Designing an antibody Fv against a DUF5753 domain-containing protein from Nocardia

Target sequence (its residues carry no prefix): MATNAVDVREYPLLGGQTAYAVTRGTHTILVTPPSRISSPTHWEIWRLRSSCTLARARTAAEGIEHAHAILTR

Starting Fv (heavy chain H: and light chain L:, each numbered sequentially): VH: EVQLVQSGAEVKKPGESLKISCKGSGYIFRIFYIGWVRQMPGKGLEWMGIIDPNKSITRYSPSFQGQVTISADKSISTAYLQWSSLKASDTAMYYCARIGRWQGAMDFWGQGTLVTVSS VL: DIQMTQSPSSLSASVGDRVTITCRASQSVSNYLNWYQQKPGKAPKLLIYAASSLYSGVPSRFSGSGSGTDFTLTISSLQPEDFATYYCQQDYNLPFTFGQGTKVEVK

A model of the two together, with the target as the first chain:
Amino acid sequence: MATNAVDVREYPLLGGQTAYAVTRGTHTILVTPPSRISSPTHWEIWRLRSSCTLARARTAAEGIEHAHAILTR
Amino acid sequence: EVQLVQSGAEVKKPGESLKISCKGSGYIFRIFYIGWVRQMPGKGLEWMGIIDPNKSITRYSPSFQGQVTISADKSISTAYLQWSSLKASDTAMYYCARIGRWQGAMDFWGQGTLVTVSS
Amino acid sequence: DIQMTQSPSSLSASVGDRVTITCRASQSVSNYLNWYQQKPGKAPKLLIYAASSLYSGVPSRFSGSGSGTDFTLTISSLQPEDFATYYCQQDYNLPFTFGQGTKVEVK
Repeated sequence: MATNAVDVREYPLLGGQTAYAVTRGTHTILVTPPSRISSPTHWEIWRLRSSCTLARARTAAEGIEHAHAILTR
Repeated sequence: EVQLVQSGAEVKKPGESLKISCKGSGYIFRIFYIGWVRQMPGKGLEWMGIIDPNKSITRYSPSFQGQVTISADKSISTAYLQWSSLKASDTAMYYCARIGRWQGAMDFWGQGTLVTVSS
Repeated sequence: DIQMTQSPSSLSASVGDRVTITCRASQSVSNYLNWYQQKPGKAPKLLIYAASSLYSGVPSRFSGSGSGTDFTLTISSLQPEDFATYYCQQDYNLPFTFGQGTKVEVK
């Protein structure tokens, strides 16, 4: 059992969009698509239990890369 | 399983305050919006407003701006609808519903909270 | 604000009938139009989102069509459990708004 492995879980959403949960050990970072109220132009990268945006991205892949980089520092 | 469970029915007098709740479970609460919908007796559905429970950002329908307060406590996966001074015209069924950040359909609804305001 | 007007306000139908309900927006809402079913004493249920996408678990006799300002909900062969009130709702712009509802009653 490798607690240092990075796991990416998909959360399908209405309208063909997907959110991602990127986890290493007990740390989870959410990668969420642009939203109508909060972030209409970019993906957001944020810790599961924090309201602070850690990073922004133009694509899902870029967002997952940011999450991975944060978790492996 | 996704559920939204609302607080129980309320019987109030005009001028009293009230805060009703909507607790979400079975999903990641903070990645969805919560909306509130009023249905007066025998009438249709009225959209009241929406909250991003992660950032505590709200938007109200103009008819409800200044009349109610929508809030959330994401640490207990709960949204609230609150009146500082109830009127008889506030008598209605109140629903909460989950709203996607990206697709604004209300895919899961609470069971409703009946609020009765009479002298 | 975008006003949603449903037609008709009520209708009477028999099991097996094809039922058509229309919804008109006061300005274009593209395909950002949802349909809900509500039975007495119960919360609404989502049927159709994005004008024509069938929500999970909804019977295929329900379909939605339209874009822009004119939308239609169709029930191809009415079943006993389909007697209910139906609402359209736009999610194109805040505030979101509902149509006034269409009650489908037994003939």

All the complexes described here were modelled, so structures and binding outcomes alike are predictions rather than measurements.

1. The first round changed I to W at position H:28 and I to S at position H:31, both in CDR-H1. H:I28 had rested against target Y11 and L30, and H:I31 against T32. In the model, the pair made the binder less sticky toward the target, and the starting design remained the parent. The variant had no reliable pose from which to read contacts. Tryptophan may have been too bulky, or serine too small and polar, but the two effects could not be separated.

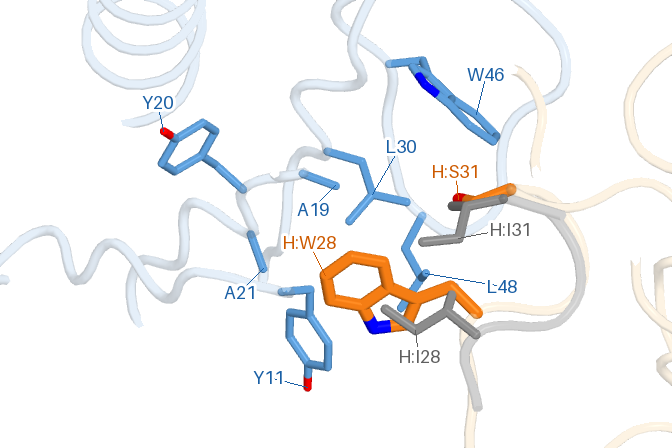
I to W at H:28 and I to S at H:31 near target Y11, L30 and W46, with old side chains gray, new ones orange and target residues blue. In every panel, a dashed line is a polar contact in that particular model; the text follows the consensus of the predictions, so the two can differ.

2. On the light chain, Y became R at position L:55 and D became E at position L:91. L:Y55 had lain against target L14, while L:D91 made a salt bridge and a backbone hydrogen bond with R36. Predicted affinity was compromised, and the parent stayed. No dependable pose emerged. Arginine would put a charge beside a greasy leucine, and glutamate, though still acidic, may have been too long for the pairing with R36.

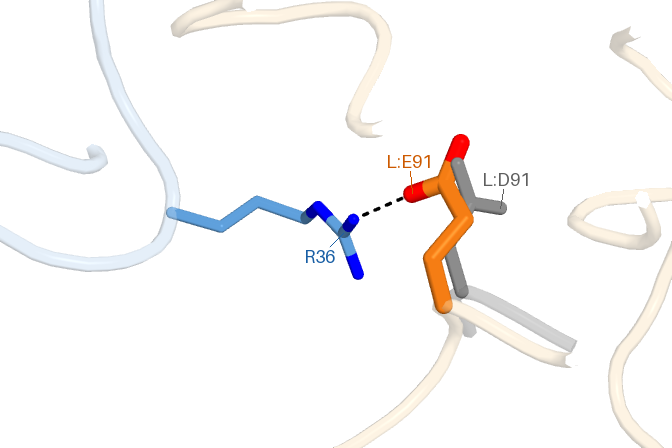
D to E at L:91, beside target R36.

3. This round combined I to T at position H:50 with W to S at position H:102. H:I50 had only grazed target I37, whereas H:W102, in CDR-H3, pressed against Q17 and S35. Carrying both changes, the binder was predicted to interact more weakly than the parent, which was kept. Its placement on the target was uncertain. Losing the broad tryptophan ring seemed the likelier cause, although neither change was tested alone.

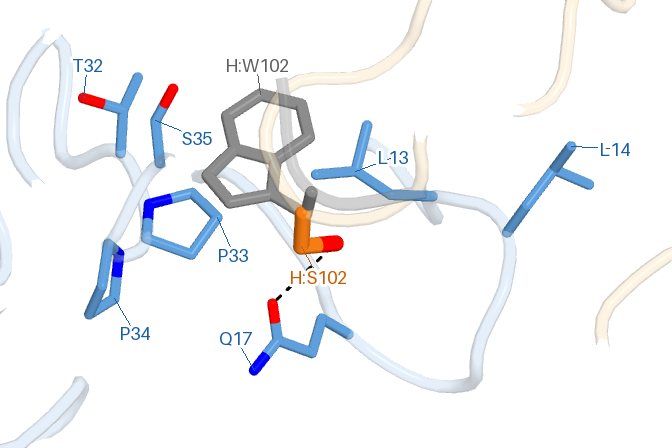
W to S at H:102, with target Q17, P34 and S35 among the residues shown.

4. The next changes were R to Y at position H:59 and Y to P at position L:49. H:R59 had brushed target I37, and the framework residue L:Y49 had sat against L14. The variant was expected to lose affinity and was dropped. It too lacked a trustworthy pose. Proline removes both an aromatic surface and a backbone NH, so it may have disturbed the site that received L14, though the heavy-chain change could also have contributed.

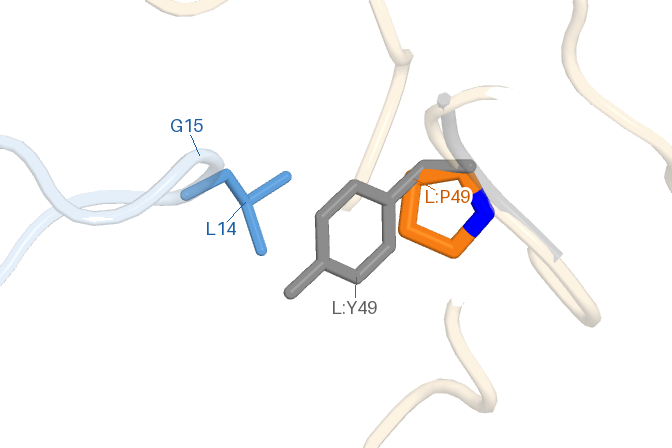
Y to P at L:49, overlaid on the parent's pose near target L14 and G15.

5. A single change, G to L at position H:104, replaced a CDR-H3 glycine that made only glancing contact with target R36. It was predicted to help binding greatly, and the variant became the parent. The leucine nestled against R36 and I37, and nearby H:R101 gained contact with L13 and P33, including a hydrogen bond to the P33 backbone. Leucine probably filled empty space beside I37 and the hydrocarbon stretch of R36. Replacing a flexible glycine may also have steadied the loop.

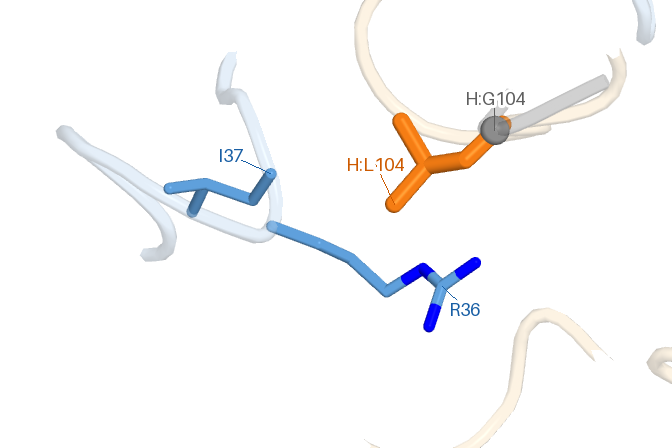
G to L at H:104, beside target R36 and I37.

6. Another CDR-H3 glycine was replaced by G to D at position H:100, where there had been no consistent target contact. The modelled binder became far less sticky, so the glycine stayed. The aspartate reached target L13 and L14 and hydrogen-bonded to the L14 backbone. H:R101 gained a backbone hydrogen bond to S35 but lost its L13 contact and its bond to P33, and H:W102 lost a backbone bond to Q17. Burying a charge among leucines and shifting the loop probably cost more than the new contacts returned.

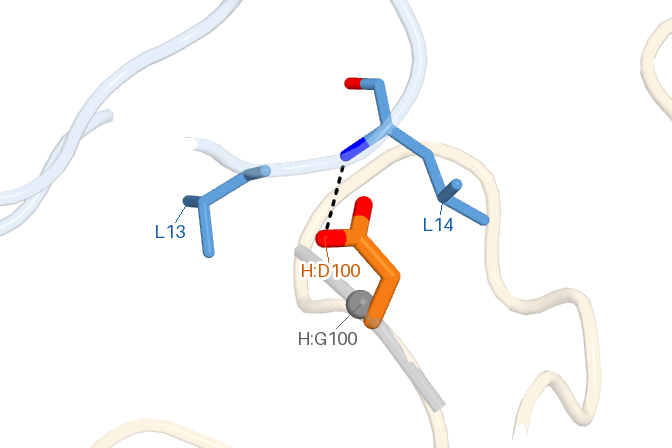
G to D at H:100, beside target L13 and L14.

7. Q to L at position H:103 altered a residue lying against target L14 and G15. Predicted affinity was essentially unaltered, and the parent kept its glutamine. Leucine touched the same residues, which suggested that this spot offered simple surface contact and little reward for extra hydrophobicity.

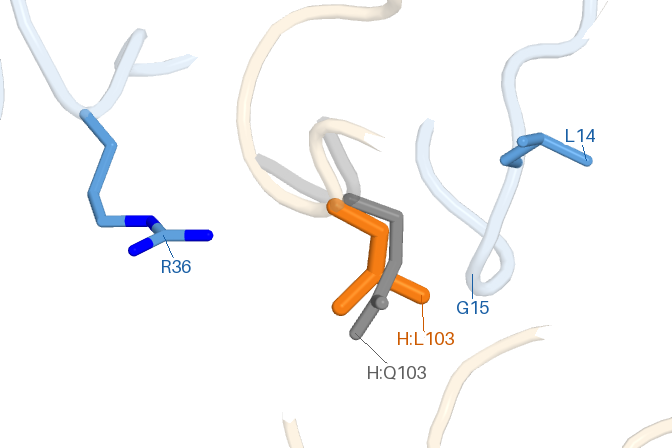
Q to L at H:103, with target L14, G15 and R36.

8. I to T at position H:28 was tried alone, at the isoleucine that rested on target Y11 and L30. With threonine, the computed interaction was much weaker than the parent's, and the change was discarded. The model gave no convincing pose. Threonine branches like isoleucine but is shorter and bears a hydroxyl, so it probably covered this hydrophobic patch poorly.

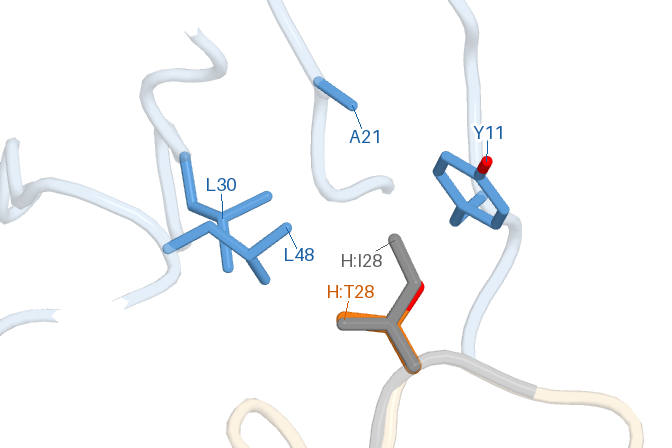
I to T at H:28, overlaid on the parent's pose near target Y11, A21, L30 and L48.

9. F to Y at position H:32 added a hydroxyl to a ring that leaned on target L13. The variant was predicted to gain affinity and became the parent. Tyrosine kept the L13 contact and showed no new one, so the contacts did not explain the gain.

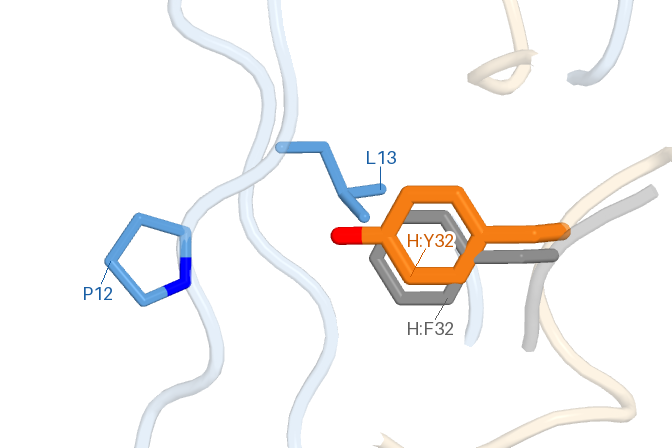
F to Y at H:32, beside target P12 and L13.

10. I to T at position H:28 came up again, now in the parent carrying H:Y32, where the isoleucine still met target Y11 and L30. The change was predicted to hurt binding badly and was not kept. Once more the pose was unresolved. Seeing this in two backgrounds strengthened the inference that the patch needed a well-fitted nonpolar side chain.

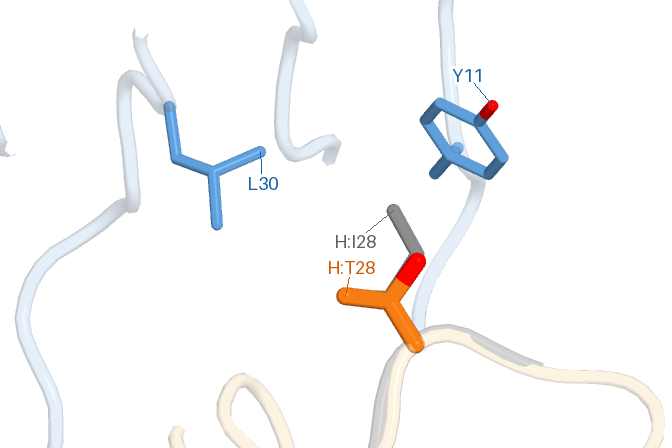
I to T at H:28, overlaid on the parent's pose beside target Y11 and L30.

11. This round paired R to E at position H:30 with N to H at position H:54. Both old residues had touched target W46, and H:R30 also hydrogen-bonded to the backbone of R47, L48 and S50. Together the changes made the modelled binder stickier, and both passed into the new parent. H:E30 lay against L30 and L48 and hydrogen-bonded to W46 and the R49 backbone. H:H54 contacted W46 and S51, with hydrogen bonds to W46 and the S50 backbone. Elsewhere, H:Y32 bonded to the P12 backbone, H:K74 reached R49 and H:R101 reached T32, while H:Y33 lost its packing against S35 and its bonds to the I37 and S38 backbone. A better polar fit around W46, with an acid replacing a base near R49, could explain the gain, but neither change could be credited alone.

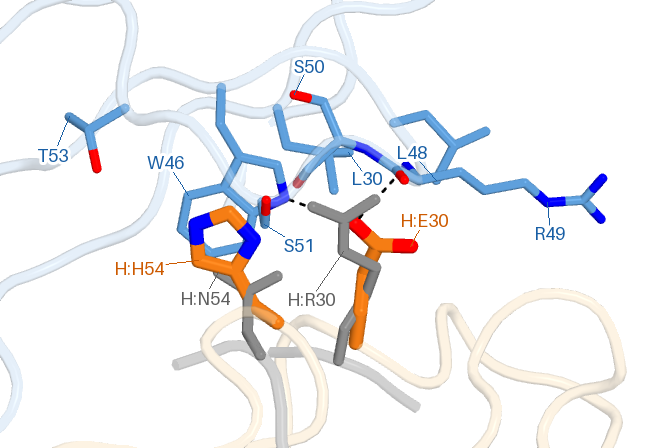
R to E at H:30 and N to H at H:54, around target L30, W46, L48, R49, S50 and S51.

12. I to Q at position H:31 came with R to K at position H:101. H:I31 had rested on target T32. H:R101 had spanned T32, P33 and S35, hydrogen-bonded to the P33 and R36 backbone, and formed a salt bridge with E44. Predicted affinity was severely compromised, and the parent stood. Glutamine merely skimmed A19 and L30, lysine retained only the S35 contact and the backbone bond to R36, and H:E30 lost its hold on L30, W46 and L48. Lysine keeps the charge but lacks arginine's flat, multi-donor head, a plausible cause, although losing the isoleucine may have mattered too.

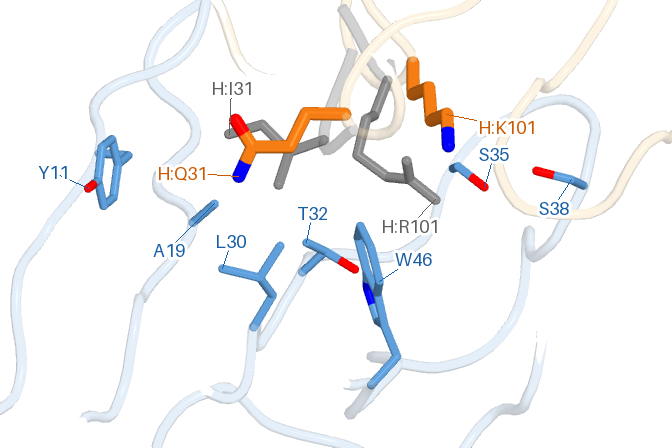
R to K at H:101 and I to Q at H:31, with target A19, L30, T32 and S35 among the residues shown.

13. Y to M at position H:33 replaced a tyrosine that hydrogen-bonded to target S35 and S38 and lay against I37. With methionine, the predicted interaction roughly matched the parent's, and the tyrosine stayed. Methionine kept only the I37 contact, and H:R101 lost its salt bridge with E44. H:D52 and H:K55 picked up hydrogen bonds to S38, which may have compensated.

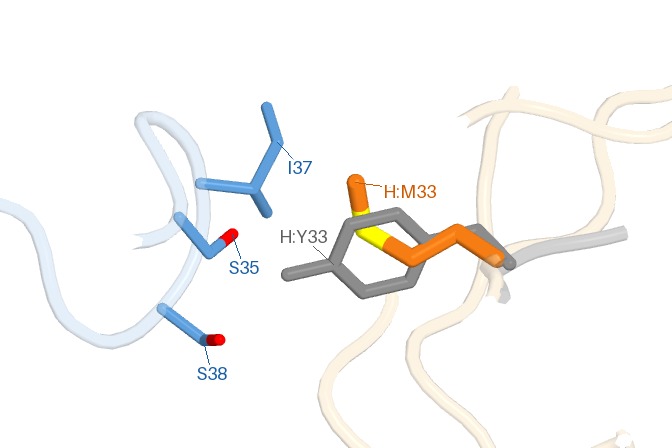
Y to M at H:33, beside target S35, I37 and S38.

14. H to K at position H:54 replaced the histidine that engaged target W46, S51 and the S50 backbone. The variant was expected to keep about the parent's affinity and was not adopted. Lysine still lay against W46 and S51 but traded the histidine's hydrogen bonds for one to T53 and a salt bridge with E44. H:E30 also lost its L30 contact and its bond to W46, so gains and losses apparently cancelled.

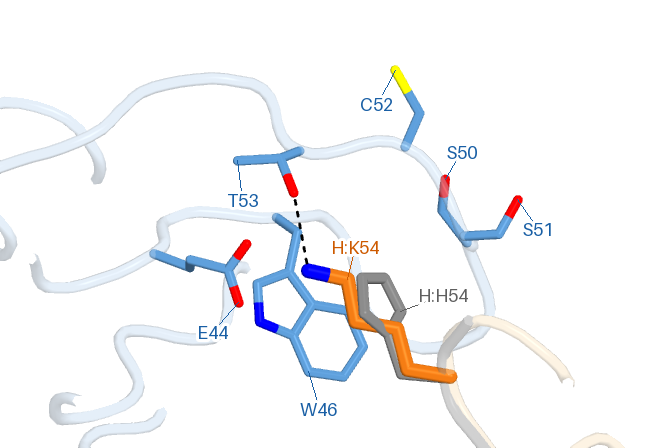
H to K at H:54, near target E44, W46, S50, S51 and T53.

15. I to V at position H:28 was combined with A to Y at position H:105. The isoleucine had covered target Y11 and L30, and the alanine had scarcely reached L14. The pair was predicted to hurt binding greatly, and the parent was retained. Valine touched Y11 but no longer L30. Tyrosine settled against L14 and hydrogen-bonded to the G15 backbone, yet H:E30 lost its contacts with L30, W46 and L48. The shorter valine may have loosened CDR-H1, in keeping with the threonine results, or the bulky tyrosine may have shifted the pose.

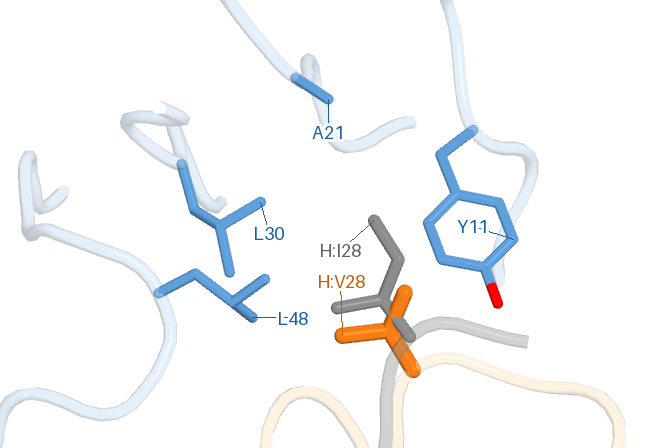
I to V at H:28, near target Y11, A21, L30 and L48.

The best design overall came from round 11 and carried H:E30, H:Y32, H:H54 and H:L104. Its modelled interface was confident, and its predicted binding was far better than that of the starting design.

Final sequence: VH: EVQLVQSGAEVKKPGESLKISCKGSGYIFEIYYIGWVRQMPGKGLEWMGIIDPHKSITRYSPSFQGQVTISADKSISTAYLQWSSLKASDTAMYYCARIGRWQLAMDFWGQGTLVTVSS VL: DIQMTQSPSSLSASVGDRVTITCRASQSVSNYLNWYQQKPGKAPKLLIYAASSLYSGVPSRFSGSGSGTDFTLTISSLQPEDFATYYCQQDYNLPFTFGQGTKVEVK

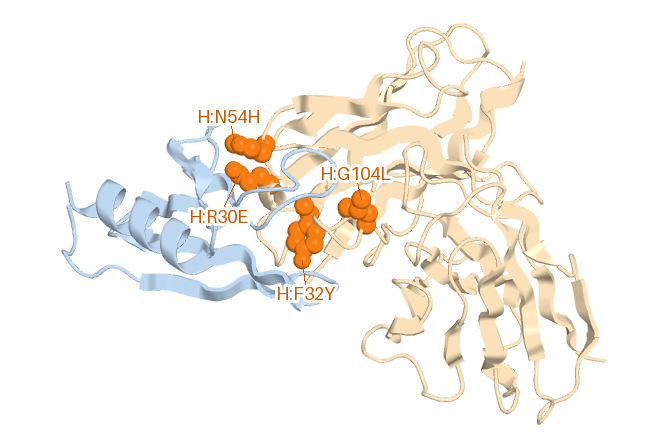
The whole final complex, with the target pale blue, the binder pale orange and side chains that differ from the start as orange spheres.

The predictions favored a binder that held the target's P33 to I37 stretch with CDR-H3. Leucine at H:104, against R36 and I37, gave the largest isolated gain. It worked alongside arginine at H:101, tryptophan at H:102 and aspartate at L:91, which paired with R36. Variants replacing those last three all fared worse, though each carried a second change.

The hydrophobic patches favored closely fitted side chains: isoleucine at H:28 on Y11 and L30, isoleucine at H:31 on T32, tyrosine at H:32 on L13, and tyrosines at L:49 and L:55 around L14. The region from W46 to S51 favored hydrogen-bonding partners, namely glutamate at H:30 together with histidine or lysine at H:54. H:33 tolerated methionine and H:103 tolerated leucine, without predicted benefit.

The clearest things to avoid were a smaller, polar residue at H:28 and an acid in place of the glycine at H:100, next to L13 and L14. New contacts that came at the expense of established ones brought no assurance of better predicted binding.